# Designing a minibinder for Arabidopsis actin-depolymerizing factor 12

A surface that mixes hydrocarbon with positive charge poses a chemical problem: a binder must cover the oily parts without stranding charged groups away from water. The site on actin-depolymerizing factor 12 from Arabidopsis thaliana was such a surface, a largely helical stretch where valine, methionine and alanine lay among arginines and a lysine.

Target sequence: MANAASGMAVEDECKLKFLELKAKRNYRFIIFRIDGQQVVVEKLGSPQENYDDFTNYLPPNECRYAVYDFDFTTAENIQKSKIFFIAWSPDSSRVRMKMVYASSKDRFKRELDGIQVELQATDPSEMSLDIIKSRAL

Starting binder, 78 residues: SKSSDYSSRDVRIIKKFLRELYDEIKSGGSGSHVDLEEMEEVREYVDDFFKNNGVDEDDKQEIKRLVRSIMRLLEERQ

The two are predicted to dock like this:
Amino acid sequence: MANAASGMAVEDECKLKFLELKAKRNYRFIIFRIDGQQVVVEKLGSPQENYDDFTNYLPPNECRYAVYDFDFTTAENIQKSKIFFIAWSPDSSRVRMKMVYASSKDRFKRELDGIQVELQATDPSEMSLDIIKSRAL
Amino acid sequence: SKSSDYSSRDVRIIKKFLRELYDEIKSGGSGSHVDLEEMEEVREYVDDFFKNNGVDEDDKQEIKRLVRSIMRLLEERQ
């Protein structure tokens, strides 16, 4: 099913762990990696980890997809959260990798129902906490 | 119908990616670290993509032309 020869597959664990994050809020983030012809879970971030912990797991020269469960307070002092999808594509990544991640992104996102904000980043400054906060509002 | 829509979208993304890469290499931008070995990897991926997806012949030829154009730029740069 997900491993059809016509495109990038999504390993079942990706969908299951995302559903778990959404329903139970038991992961702060999930990092996904393309491994051959499928997207797989690489890292599950605990609720005790913060945004700096998350960004430190992103390799400086390889692409990843990630989701981050971002908690914030509105100007009206209302606690909210939004689930971010982050496409990490550093400039020093191999070209084939950048192209594969770019062209596979929409297929992968379709498996992750409930993404609220999408961000594309080629270096840490494009996904700074200030940018995350401004996109959440 | 959704799989057809995603194939067309993937094709548009691949074209856009290759056009932008060409422009970056031609202008000497930050993405100009690309070499011929990497472009061979790209060509192989594109060929596999065509085998496994329903891609219009005009789109195949345009993508192949873009890849070749990038490789020519790199050969001139050496």

All structures and outcomes here were computed, and none was tested by experiment. Every swap was made in the binder, whose first two helices faced the target, and each design was built on and compared with the best design so far.

## Glu41Gln

Glu41, in the binder's second helix, formed a salt bridge with target Arg94 and lay against target Arg96. Swapping it for glutamine made predicted binding much weaker. Gln41 still touched Arg96, but the salt bridge was gone. Since the two side chains are nearly the same shape, the missing negative charge was the likely cause.

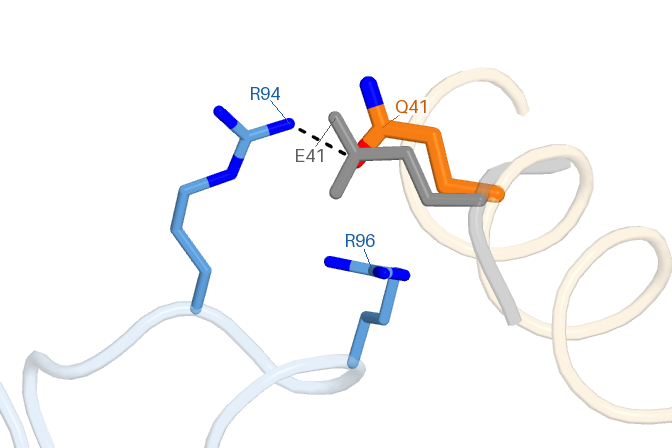
Glu41Gln beside target Arg94 and Arg96, with the old side chain in gray, the new one in orange and target residues in blue. Here and below, any dashes link polar atoms that lie close in one sampled model; the text goes by what most predictions agree on, which may be fewer bonds.

## Lys2Arg and Tyr6Phe

In the first helix, Lys2 had no lasting contact with the target, while Tyr6 rested on target Arg107 and Arg110. The pair of swaps was predicted to be tolerated, without gain, and was not kept. Arg2 also found no steady partner, and Phe6 met both arginines, suggesting that the tyrosine hydroxyl was dispensable.

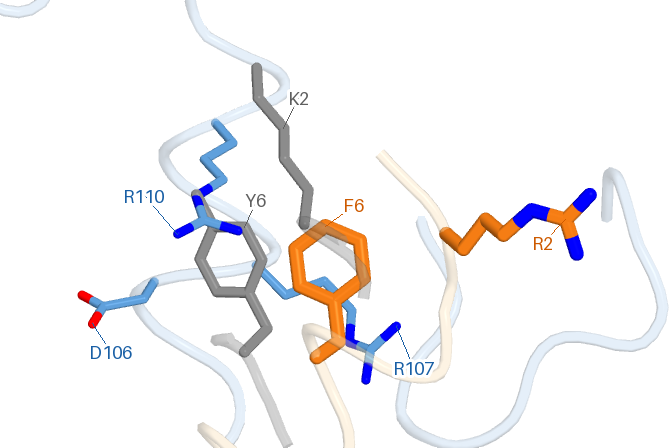
Tyr6Phe and Lys2Arg, shown with target Asp106, Arg107 and Arg110.

## Lys2Asp

This swap reversed the charge of Lys2, which lacked a steady target partner. The design ranked about level and was set aside. Asp2 stayed out of the interface too, probably explaining why its charge mattered so little.

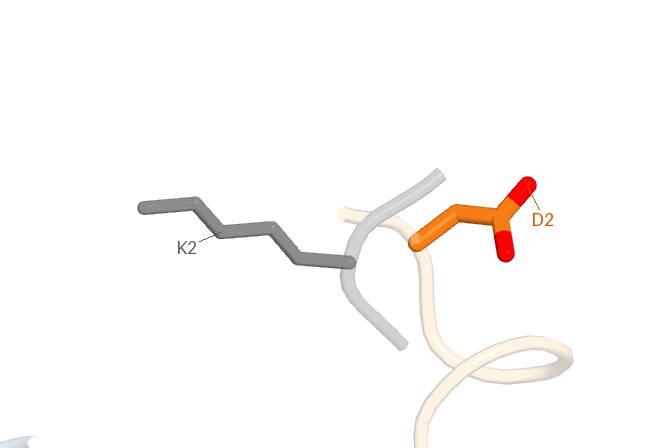
Lys2Asp, with the old binder laid onto the new pose and no target residue near enough to draw.

## Ile13Val

Ile13, in the first helix, sat against target Ala102 and Ser103. Shortening it to valine was predicted to be harmless but no improvement, so isoleucine stayed. Val13 reached the same partners, and a smaller branched hydrocarbon apparently sufficed to cover them.

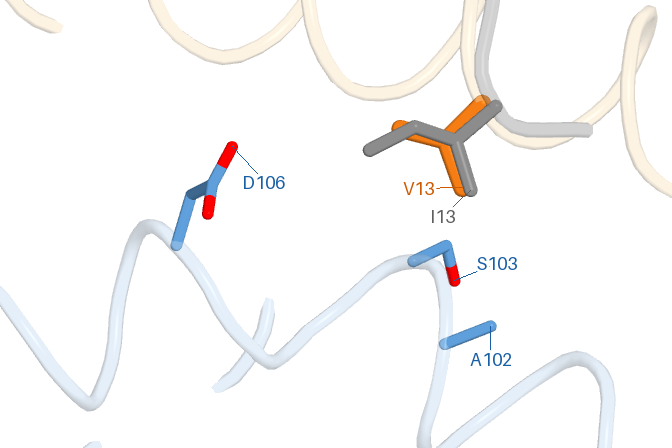
Ile13Val near target Ala102, Ser103 and Asp106.

## Tyr6Arg and Glu41Asp

Tyr6 lay on target Arg107 and Arg110, and Glu41 paired with target Arg94 while touching Arg96. With both swapped, the design ranked lower. Arg6 lost Arg110 and brought positive charge close to Arg107, whereas Asp41 retained the salt bridge and the Arg96 contact. Repulsion at position 6 was a plausible cause, though a cost from the shorter acid could not be excluded.

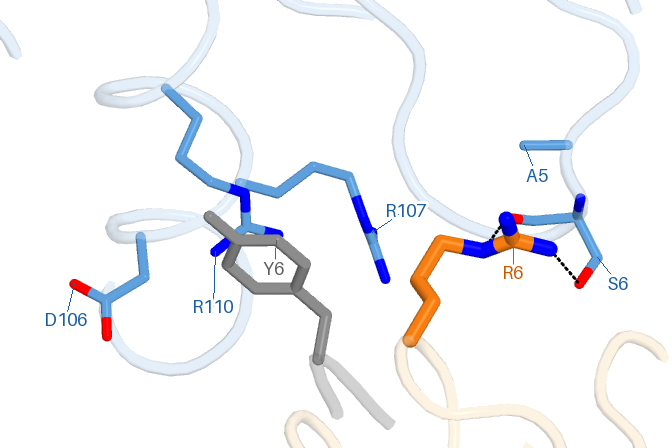
Tyr6Arg among target Ala5, Ser6, Asp106, Arg107 and Arg110.

## Phe17Tyr and Asn53Tyr

Phe17, in the first helix, nestled against target Val95, Lys98 and Met99, while Asn53, in a binder loop, only grazed target Ser6 and Gly7. Together the swaps were predicted to be very damaging. Tyr53 settled against both its neighbors and hydrogen-bonded to the Ser6 backbone, but Tyr17 lost Val95. That lost hydrophobic contact may have outweighed the gains, although this design could not separate the two swaps.

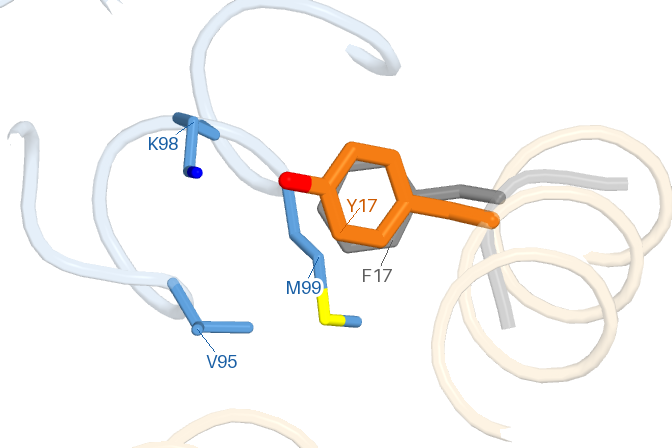
Phe17Tyr with target Val95, Lys98 and Met99.

## Arg9Asn

Arg9, in the first helix, made only glancing contact with target Asp106. Asparagine here was predicted to be advantageous, and this became the best design so far. Asn9 also merely brushed Asp106, so the contacts did not explain the gain. Removing a positive charge near an arginine-rich surface may have helped.

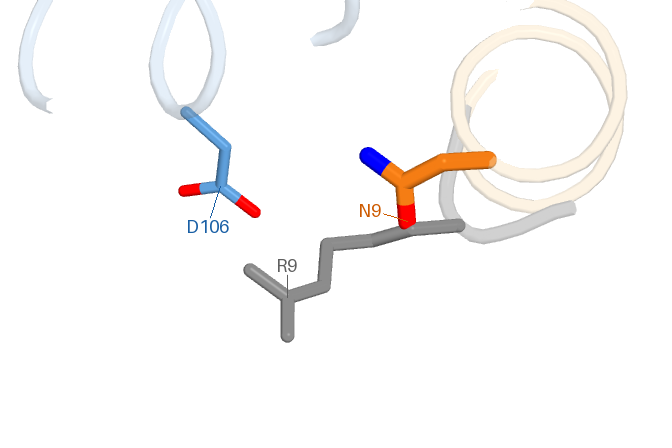
Arg9Asn beside target Asp106.

## Phe17Lys

In the binder now carrying Asn9, lysine replaced the Phe17 ring that covered target Val95, Lys98 and Met99. The modelled interaction became far weaker. Lys17 left all of those partners and lay against target Ala102 instead. Nearby, binder Leu21 reached Val95, Glu38 paired with target Arg94 and Tyr45 hydrogen-bonded to target Ser103, while Val42 lost target Arg96. These adjustments apparently could not compensate for exchanging a hydrophobic ring for a flexible, charged chain.

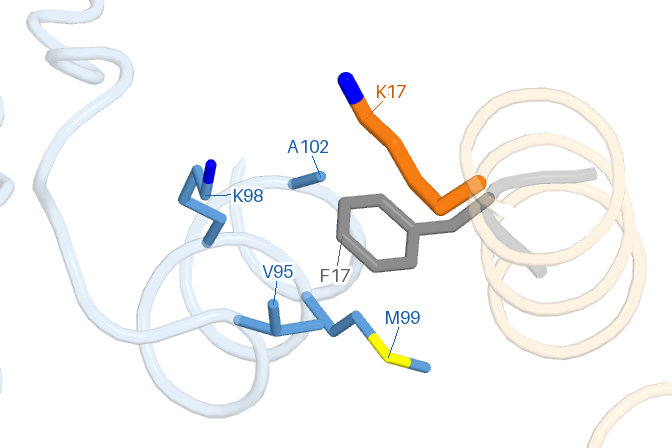
Phe17Lys with target Val95, Lys98, Met99 and Ala102.

## Ser3Glu and Asp10Glu

In the first helix, Ser3 had no steady partner, and Asp10 formed a salt bridge with target Arg107. The doubly swapped design ranked higher and became the best design so far, with Asn9 retained. Glu3 made a backbone hydrogen bond with target Ser6. Glu10 gave up the salt bridge and rested on target Ser103, while binder Glu38 gained a salt bridge with target Arg94. The new contacts and added negative charge may both have suited this basic site, but neither swap could be credited alone.

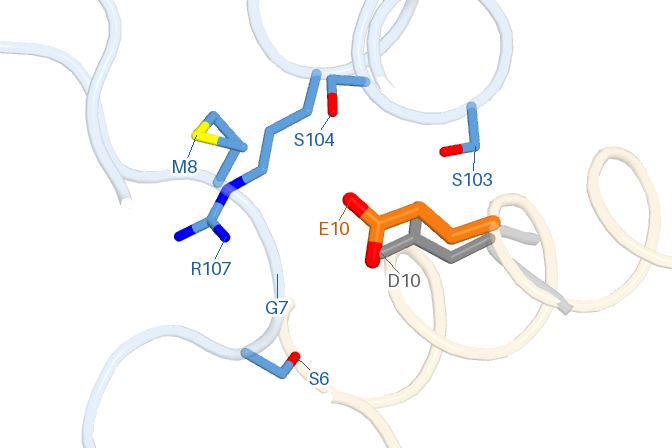
Asp10Glu with target Ser6, Gly7, Met8, Ser103, Ser104 and Arg107.

## Leu21Lys and Glu38Ala

Leu21, in the first helix, just brushed target Val95. Glu38, in the second, lay against target Arg94 and Val95, forming a salt bridge with the former and a hydrogen bond to the backbone of the latter. Predicted binding fell sharply with these swaps. The binder adopted a different pose, in which Ala38 had no steady contact and Lys21 skimmed target Ala102. Losing the glutamate probably removed an anchor, though the new lysine may also have contributed.

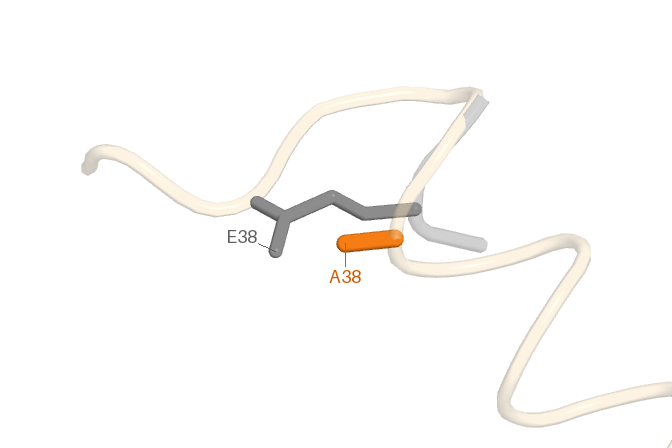
Glu38Ala, with the old binder laid onto the new pose and no target residue within drawing range.

## Ile14Leu and Leu18Gln

Ile14 and Leu18, a turn apart in the first helix, both pressed on target Met99, and Ile14 also met target Ser103. Swapping them was predicted to be severely harmful. No reliable pose emerged, so new contacts could not be assigned. Reshaping one hydrophobic side chain and making the other polar may have spoiled the fit around the methionine.

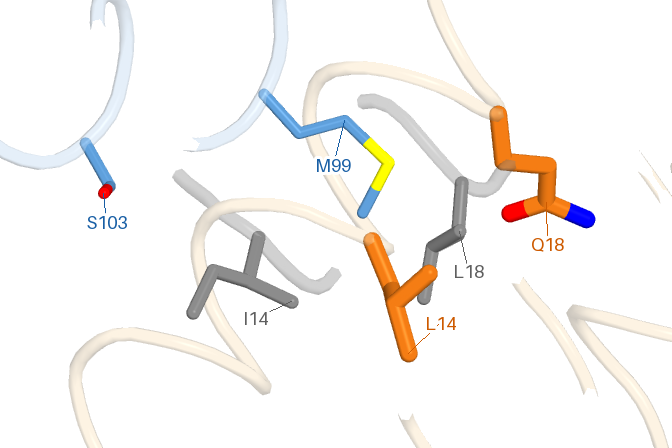
Ile14Leu and Leu18Gln near target Met99 and Ser103.

## Tyr6Leu and Ile13Val

Tyr6 leaned on target Arg107 and Arg110, and Ile13 on target Ala102 and Ser103. With both made smaller, the modelled interaction was about as strong as before, and the swaps were not adopted. Leu6 and Val13 kept the same partners, while binder Glu10 left Ser103 for a salt bridge with Arg107. Both positions seemed to allow some variation in size.

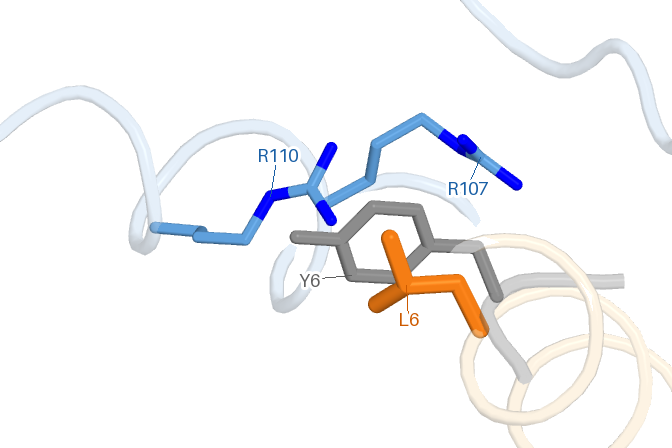
Tyr6Leu, from the design also carrying Ile13Val, beside target Arg107 and Arg110.

## Tyr6Leu

Here only Tyr6, the neighbor of target Arg107 and Arg110, was changed. Leucine was predicted to be tolerated but brought no advantage, so tyrosine remained. Leu6 touched both arginines, and binder Glu10 again traded target Ser103 for Arg107. An aromatic ring was apparently unnecessary, perhaps because leucine could also lie along the arginines' hydrocarbon stems.

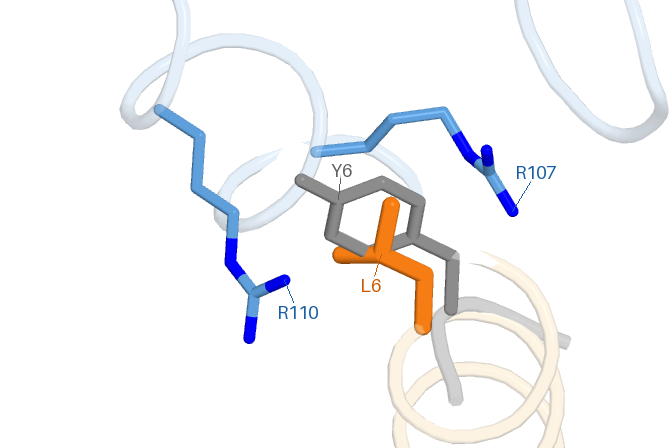
Tyr6Leu with target Arg107 and Arg110.

## Glu41Tyr

Tyrosine replaced Glu41, the salt-bridge partner of target Arg94 and neighbor of target Arg96. This design ranked far lower. Tyr41 kept Arg96 but lost the salt bridge. Binder Tyr45 gained a hydrogen bond to target Ser103 but left Arg96, while Glu10 lost Ser103 and Val42 lost target Val95. As with glutamine, an uncharged side chain seemed unable to stand in for the acid.

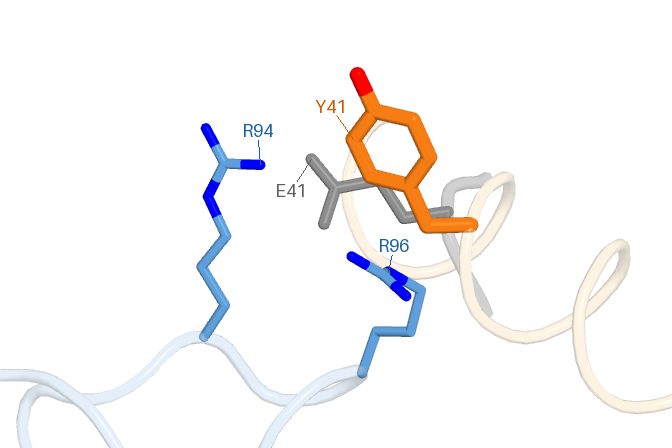
Glu41Tyr beside target Arg94 and Arg96.

## Phe17Asp

This swap put a short acid in place of the Phe17 ring lying on target Val95, Lys98 and Met99. It was predicted to be highly damaging. Asp17 scarcely reached Met99 and target Ala102. Binder Glu38 lost its salt bridge with target Arg94 and its packing against Val95, although Tyr45 gained a hydrogen bond to target Ser103. Even on a basic target, negative charge seemed a poor substitute for hydrophobic cover.

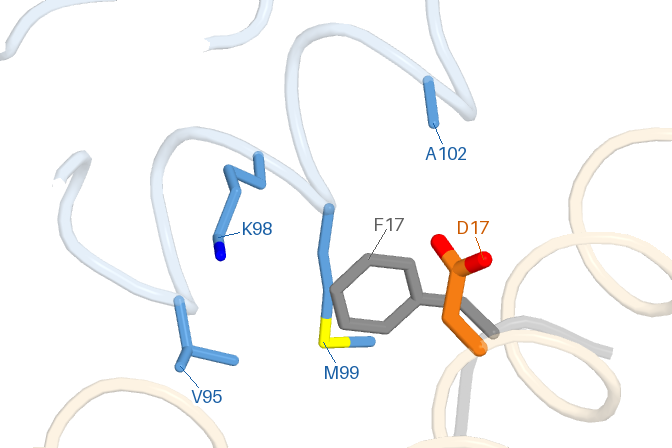
Phe17Asp with target Val95, Lys98, Met99 and Ala102.

## Phe17Tyr

This time the only change was a hydroxyl added to Phe17, the ring against target Val95, Lys98 and Met99. Predicted binding was much weaker. Tyr17 held Lys98 and Met99 but again lost Val95, suggesting that the site could not comfortably fit the extra polar group. This swap could therefore have accounted for the earlier loss alongside Asn53Tyr.

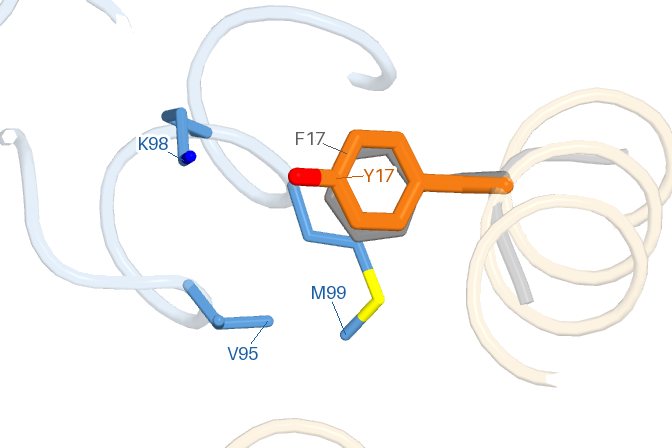
Phe17Tyr alone, with target Val95, Lys98 and Met99.

## What the predictions favor

The best design overall carried Ser3Glu, Arg9Asn and Asp10Glu. It ranked far higher than the starting binder, and its interface was predicted with confidence.

Final sequence: SKESDYSSNEVRIIKKFLRELYDEIKSGGSGSHVDLEEMEEVREYVDDFFKNNGVDEDDKQEIKRLVRSIMRLLEERQ

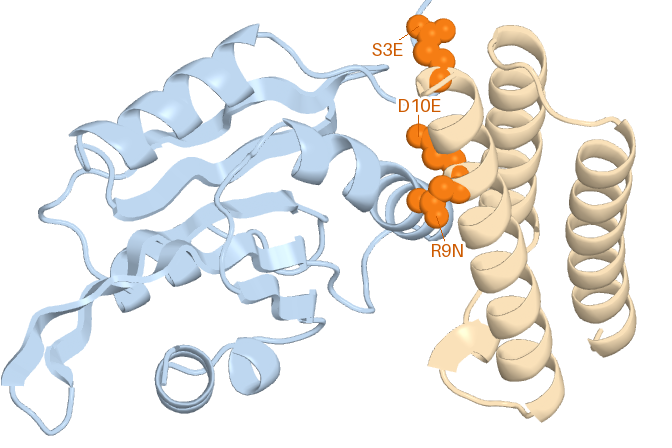
The final complex, with the target in pale blue, the binder in pale orange and side chains that differ from the start as orange spheres.

The predictions favor a hydrophobic center over target Val95 and Met99. Binder Phe17 was especially sensitive, as tyrosine, lysine and aspartate each lost Val95 and ranked far lower. Binder Ile14 and Leu18, changed only together, appear worth retaining. Val34, Val42 and Tyr45 completed the binder's cover but were never varied.

Beside this center, the predictions favor acids facing target Arg94: glutamate at binder position 41 and probably at 38. Position 6 accepted tyrosine, phenylalanine or leucine, position 13 accepted isoleucine or valine, and position 2 was indifferent to the charges tried. Asn9 was preferred to arginine, and Glu3 and Glu10 were favored as a pair. In the final model, binder Asn9 hydrogen-bonded to target Asp106, while Glu3, Ser7 and Asn53 did so to the target loop around Ser6.

The changes to avoid, on these predictions, are polar or charged groups at binder position 17, loss of the acids facing target Arg94 and, less certainly, added positive charge beside target Arg107.